Mutating a minibinder against a FeoA-like protein

The target was the ferrous iron transporter FeoA-like domain-containing protein from Bacillota, possibly just one domain of it.

Target sequence: MDKISLASLKSNEYGRVKEIFGGCKAKKRLYELGLYKNACVKVEKNDFGPLILNLSGNKLALGRGLASHVIVER

Starting minibinder: MSVKEQLKKILGNKDVKRVIGKNKKTGKEYDLWKFELDDDVFGVIMIGPNSFVIHIAEPDEPYWMVDLDGNNVKKSDLEFTEQ

Predicted starting complex, target first:
Amino acid sequence: MDKISLASLKSNEYGRVKEIFGGCKAKKRLYELGLYKNACVKVEKNDFGPLILNLSGNKLALGRGLASHVIVER
Amino acid sequence: MSVKEQLKKILGNKDVKRVIGKNKKTGKEYDLWKFELDDDVFGVIMIGPNSFVIHIAEPDEPYWMVDLDGNNVKKSDLEFTEQ
């Protein structure tokens, strides 16, 4: 499977978090919201606005800037 | 059990305020919980009938939120009023 930015996953696709780029503040922010290494993420919506993610049943609307810092393996 | 208790569990001890978000363009209002992550980045939580969605965006994003109908909501169209 290949690695891509979370912001590049299509609607209804799944990814497993492999890396998060950025400073400690950005990483802590994302970790607290459930985006941690090896977390399973479903993209429910990805158009031109925030991504809608499903993280173990919890929905997160994540801005594209922050999503681009998350690398997933699909 | 309650939506408020679930939110506290996810957010821990973050300072969370209940606000009404208003979309100035459409007139839609949203019952939200607002919290700060740092000086100029914050999140809002939209409470649905049987779920909630956490919205996090950086200040320079043109769209900060997706409403319950699936519409992207511009930063410039949102107003918040504390409860």

Every structure and binding effect here is a computed prediction, presumably a reasonable guess, and none was measured.

The first mutant, I54F+V66Q, had lower predicted affinity than the starting design. Binder I54 had rested against target L33 and L60 while pairing its backbone with target A61, and binder V66 had covered target P50 and I52. The mutant could not be placed reliably, but a bulky ring at one greasy patch or a polar amide at the other may have fitted poorly. The start remained the working design.

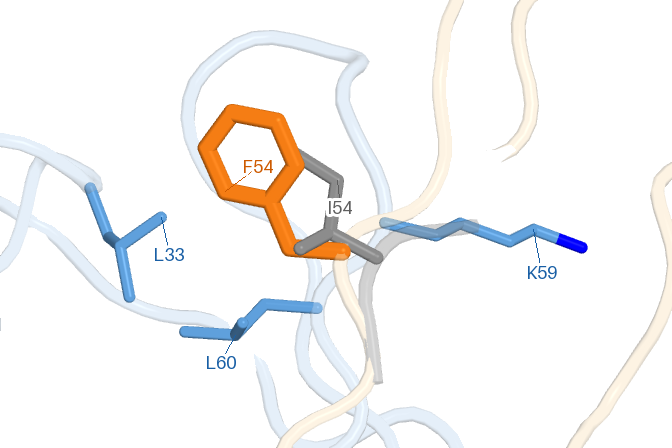
I54F near target L33, K59 and L60, with the old side chain gray, the new one orange and target residues blue. These views use one predicted model apiece and draw its polar contacts as dashes; some don't hold up in repeat predictions, and the text doesn't count them.

K22R+V41T had essentially no predicted effect on binding and was not kept. Binder K22, on the first strand, had no stable contact, and V41, on the third, only grazed target R29. That would fit two peripheral positions, although the mutant's binding geometry was uncertain.

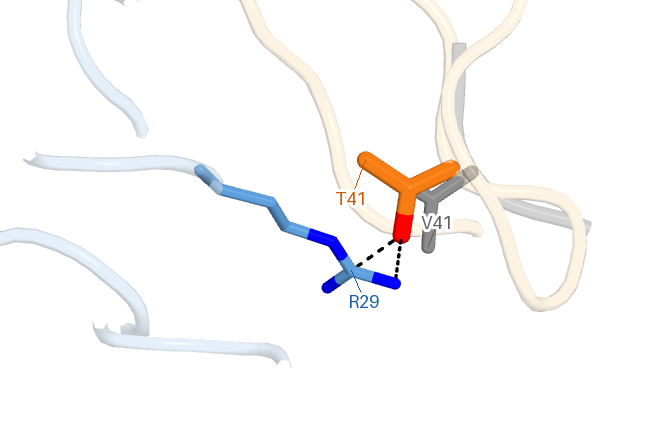
V41T beside target R29.

With D38E+Y63S, the modelled interaction was about as strong as before. Binder D38, on the second strand, had touched target K25 and formed a salt bridge with R29, whereas glutamate just brushed K25. Serine gave up the hold of binder Y63 on the target's F48, G49 and P50 loop. Binder W64 picked up target F48, perhaps compensating. Neither mutation was retained.

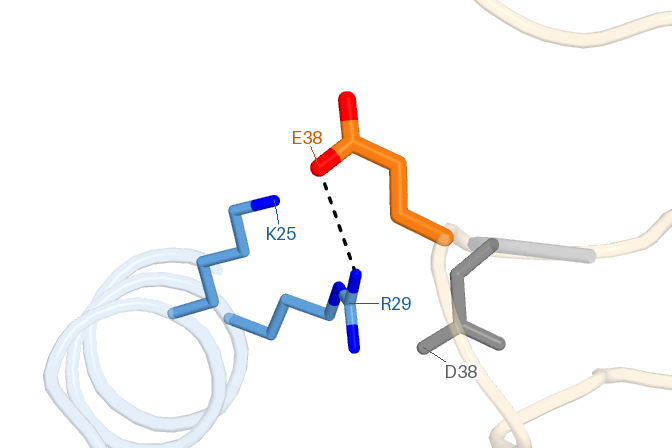
D38E with target K25 and R29.

The V66W+N72V mutant was one to drop, predicted to bind worse. Binder N72, on the sixth strand, had hydrogen bonded to target K45 and D47 and lain against F48 and G49. A valine side chain cannot make such bonds, and tryptophan may have crowded target P50 and I52. With no dependable pose, both explanations stayed tentative.

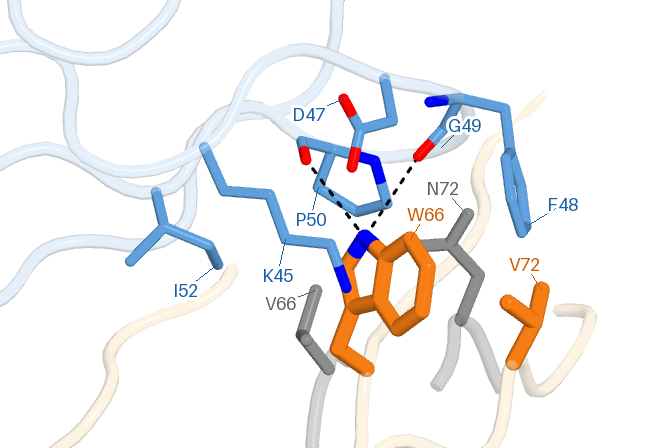
V66W+N72V among target K45, D47, F48, G49, P50 and I52.

The short version for D38G+H55R was likely worse binding. Glycine removed the binder carboxylate that had paired with target R29, while arginine put a long, charged chain on the fourth strand, where histidine had met target A61. No trustworthy complex emerged, and either mutation could have been responsible.

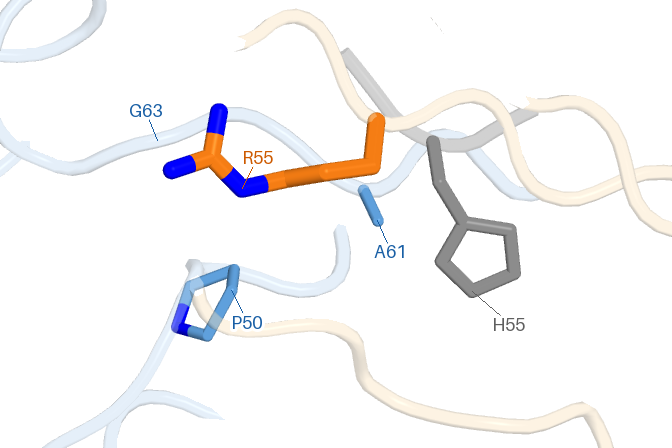
H55R near target P50, A61 and G63.

F52A+Y63D roughly retained the working design's predicted affinity and was left aside. Binder F52 had only skimmed target N58 and K59, and neither new residue held a contact. Binder V53 left target K59, but binder V41 reached target L66 and binder W64 again found target F48, possibly covering for the missing tyrosine.

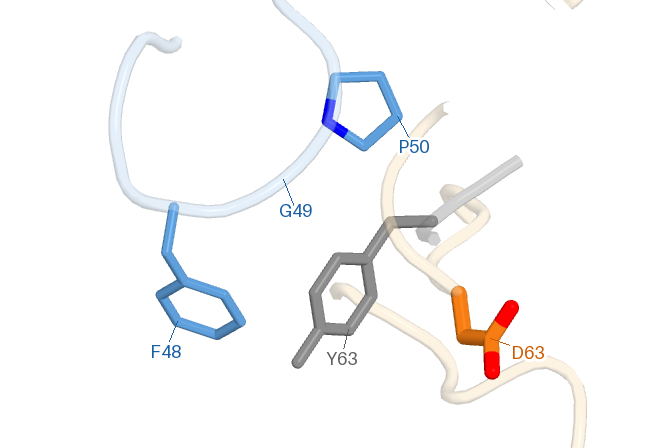
Y63D beside target F48, G49 and P50.

W64I+G70R was computed to be unfavorable for binding. Binder W64 had only a glancing contact with target P50, while the backbone of binder G70 had hydrogen bonded to target K45. Arginine might have distorted that backbone or repelled the lysine, but the mutant's placement was too uncertain to tell.

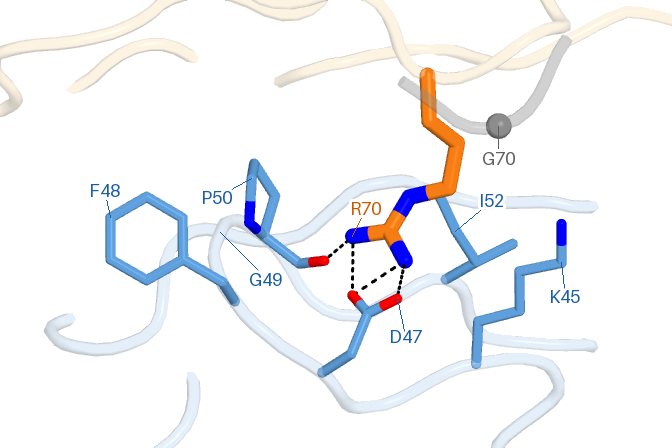
G70R with target K45, D47, F48, G49, P50 and I52.

Due to K14F+I45V, the predicted interaction was reinforced, and this became the working design. Binder loop residue 14 traded a salt bridge with target E32 for packing against R29 and L33 on the same target helix. Binder L37, D38 and I56 also gained contacts with target L30, A26 and L60, respectively. A phenyl ring plausibly suited the leucine and the arginine's hydrocarbon stem. Binder position 45 had no stable contact before or after, though an indirect contribution could not be excluded.

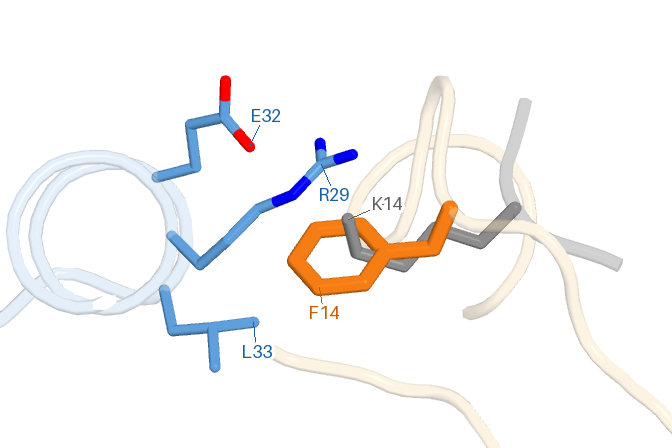
K14F near target R29, E32 and L33.

The D38L+A57W mutant brought no predicted gain or loss and was not adopted. Leucine touched target K25 and A26 just as aspartate had, and tryptophan found no lasting partner. Binder N13 gained a hydrogen bond to target E32, while binder I56 lost its backbone bond to target G63 and its contact with L66. These and other shifts may have cancelled out.

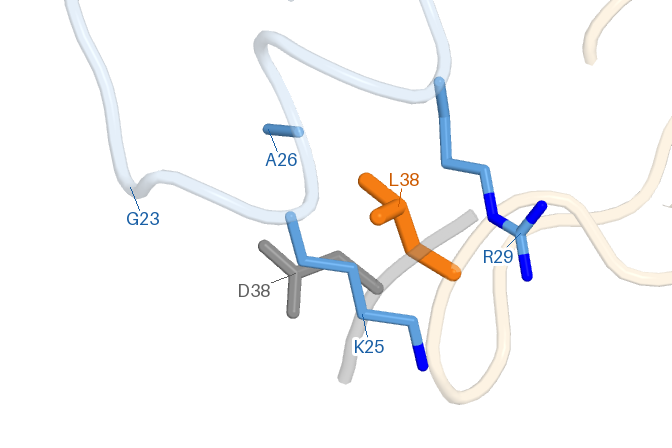
D38L with target G23, K25, A26 and R29.

In short, G12K+E58P likely weakened binding. Both sat in binder loops, where position 12 stayed off the target and proline kept the contact with target L66. Elsewhere, binder L37, D38 and Y63 lost target L30, A26 and G49, respectively. The mutated residues' own contacts did not explain the result, though replacing a glycine and adding a proline could have restricted the loops.

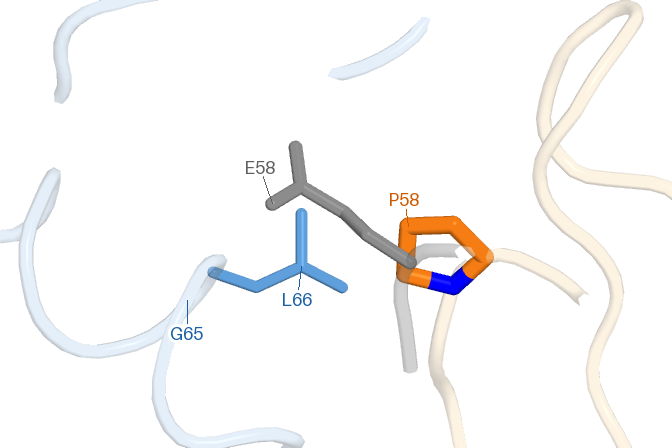
E58P beside target G65 and L66.

For N13W+V53E, predicted affinity fell far below that of the working design. Binder N13 had lightly touched target R29, and binder V53 had been at the fringe of target K59 and A61. Such faint contacts did not account for the loss, and no reliable pose was found. Glutamate may have unsettled the binder's fourth strand, which paired with the target, since valine favors strands more.

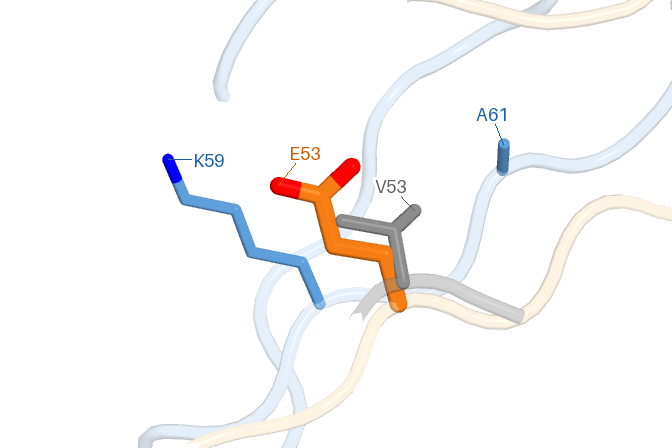
V53E near target K59 and A61.

F14Y+H55Y came out unfavorable in the prediction. Binder Y14 kept target R29 but lost L33, while binder Y55 added target P50 to its contact with A61. Among other rearrangements, binder I54 lost a backbone bond to target K59 and binder W64 gained target F48 and G49. The hydroxyl at 14 may have drawn the ring off the leucine, although it was never tested alone.

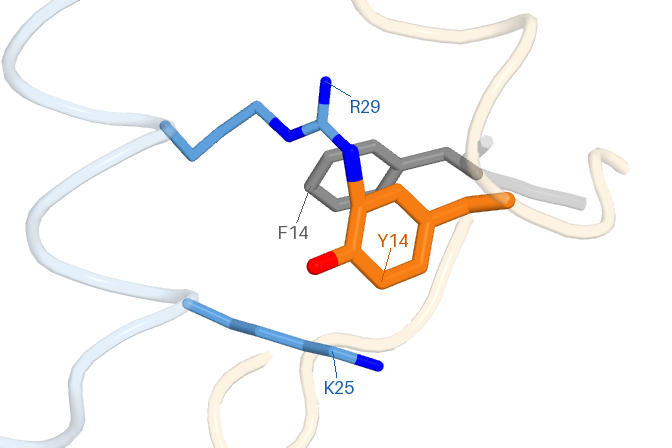
F14Y with target K25 and R29, the old binder laid onto the new pose.

Due to L37Q+I54Q, the modelled interaction was severely undermined, leaving no credible pose. Binder L37 had leaned on target R29 and L30, and binder I54 on target L33 and L60. Glutamine is similar in size but polar, so the pair probably spoiled the hydrophobic seam between the target's helix and strand.

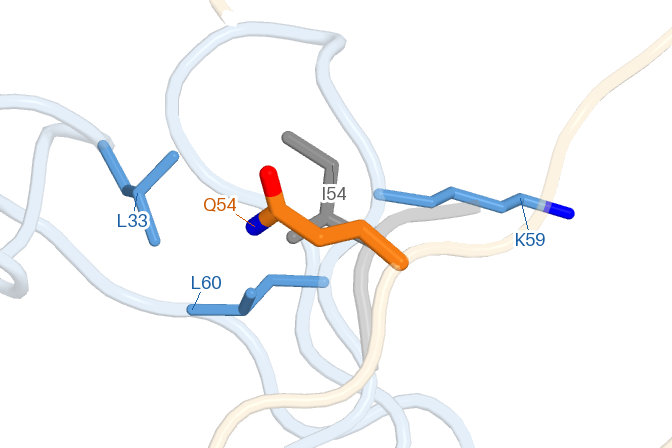
I54Q beside target L33, K59 and L60.

The D38A+Y63F mutant was a discard, expected to bind far worse. Binder D38 had contacted target K25 and A26, and binder Y63 target F48, G49 and P50. The mutant could not be positioned with confidence. Earlier mutants had tolerated losing the charge at 38 or the whole ring at 63, so the contacts offered no simple explanation.

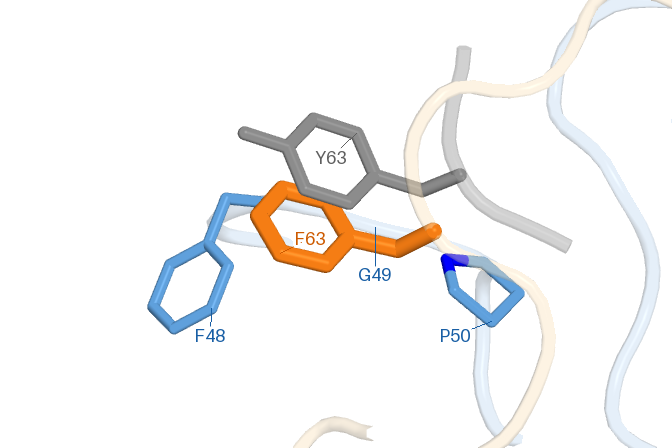
Y63F near target F48, G49 and P50.

The upshot of F35R+V66G was likely much worse binding. Binder F35, on the second strand, had lain against target L33, and binder V66, on the fifth, against target P50 and I52. The new arrangement was unresolved, but adding charge at one patch and removing the side chain at the other probably cost hydrophobic packing, and glycine may also have loosened its strand.

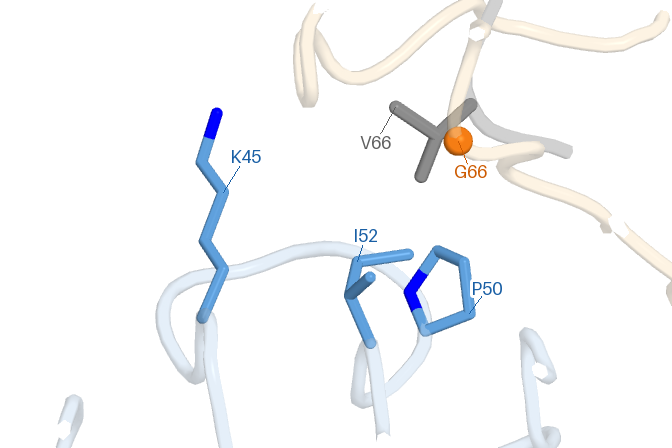
V66G with target K45, P50 and I52.

M65F+N72T diminished predicted affinity relative to the working design. Binder M65 had hardly reached target P50, and phenylalanine made no stable contact. Threonine lost the asparagine's hydrogen bonds to target K45 and D47 and its packing on F48 and G49. Binder W64 settled onto that loop, while binder I56 lost its hold on target G63 and L66. Like valine earlier, branched threonine probably could not stand in for the amide.

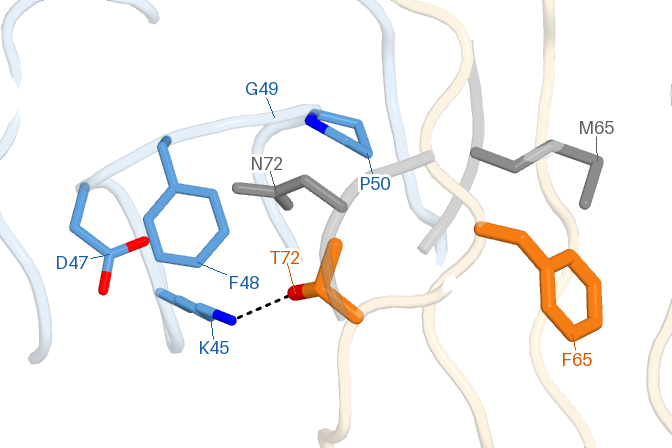
M65F+N72T among target K45, D47, F48, G49 and P50.

E61R+V66E was unfavorable for modelled binding. Binder loop residue E61 had touched target R64 and hydrogen bonded to the backbone of G65, at the start of a helix, where negative charge is generally welcome. Arginine merely rested against G65. Binder E66 formed a salt bridge with target K45 but abandoned P50 and I52, and binder I56 again lost target G63 and L66. The new charge pair apparently did not repay those losses.

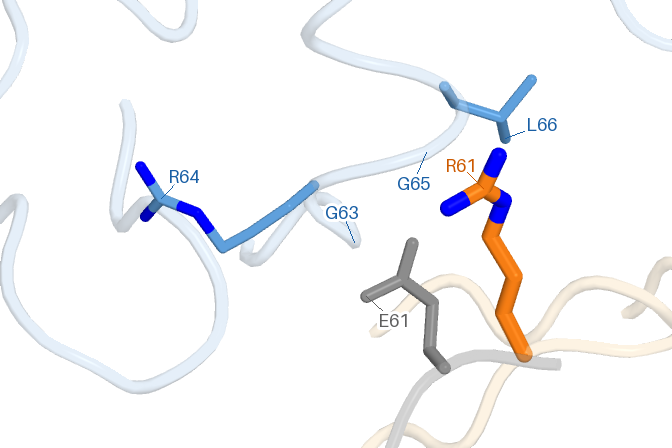
E61R beside target G63, R64, G65 and L66.

With I10R+F52Y, the predicted interaction was greatly reinforced, giving a new working design. Binder I10, in the first helix, had only grazed target E32 and L33. Arginine hydrogen bonded to the backbones of target L33 and K59 and lay against N58, its length and multiple donors letting it span helix and strand. Binder V41 also gained target L66. Binder Y52 held no contact, so arginine seemed the likelier contributor, though the two were not separated.

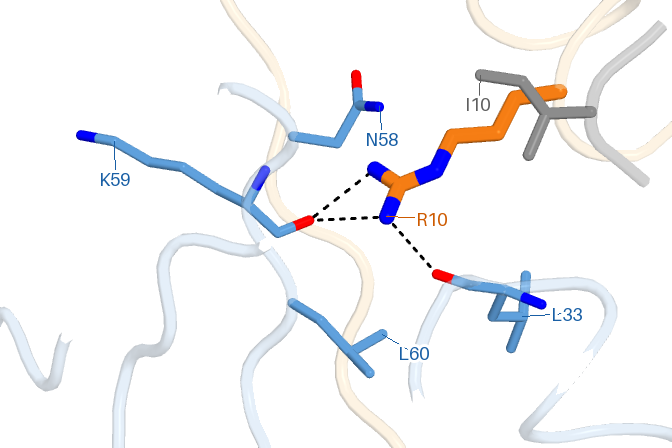
I10R near target L33, N58, K59 and L60.

The R10I+F14K mutant was rejected, with far worse predicted binding. Restoring these starting residues erased the bonds to the backbones of target L33 and K59 and swapped the ring's packing for the old salt bridge to target E32. Binder V45 and Y52 were still present, which supported the importance of R10 and F14 as a pair.

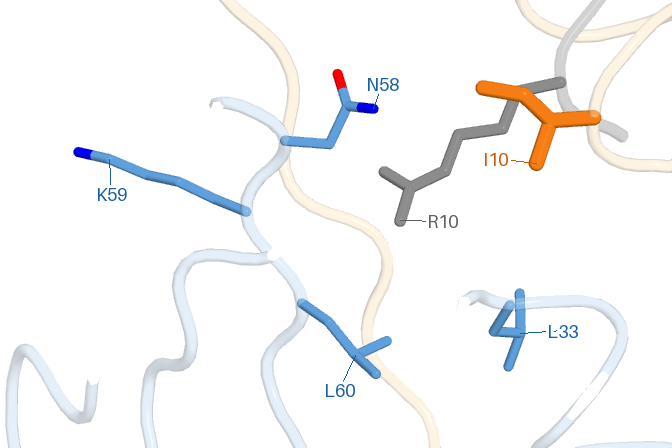
R10I with target L33, N58, K59 and L60.

The best design overall carried I10R+K14F+I45V+F52Y. It was predicted to bind far better than the start, with a confidently modelled interface.

Final sequence: MSVKEQLKKRLGNFDVKRVIGKNKKTGKEYDLWKFELDDDVFGVVMIGPNSYVIHIAEPDEPYWMVDLDGNNVKKSDLEFTEQ

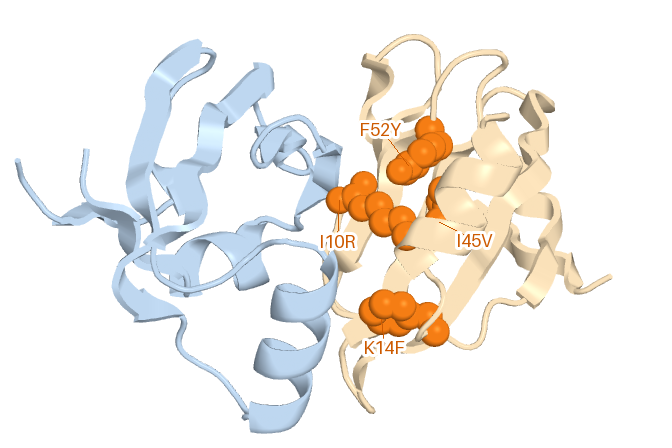
The whole final complex, with the target pale blue, the binder pale orange and side chains that differ from the start as orange spheres.

For this target, the predictions favored a binder strand paired with the backbone of target A61 and G63, with aliphatic side chains at binder 54 and 56 covering the patch formed by target L30, L33, L60, L62 and L66. Along the target helix bearing R29 and L33, they favored phenylalanine at binder 14 and leucine at 37, plus arginine at 10 to reach the backbones of target L33 and K59. Elsewhere, they preferred a compact valine at binder 66 against target P50 and I52, asparagine at binder 72 for target K45 and D47, glycine at binder 70, and glutamate at binder 61 for the backbone of target G65.

The predictions disfavored mutants that put polar or charged residues at binder 35, 37, 53, 54 or 66, enlarged 54, 55 or 66, or stripped 66 to glycine, although each of these came with a second mutation. Binder 38 and 63 accepted several replacements, but not D38A+Y63F. At both binder 14 and 66, designs with hydrophobic packing were predicted to bind better than those with a salt bridge in its place.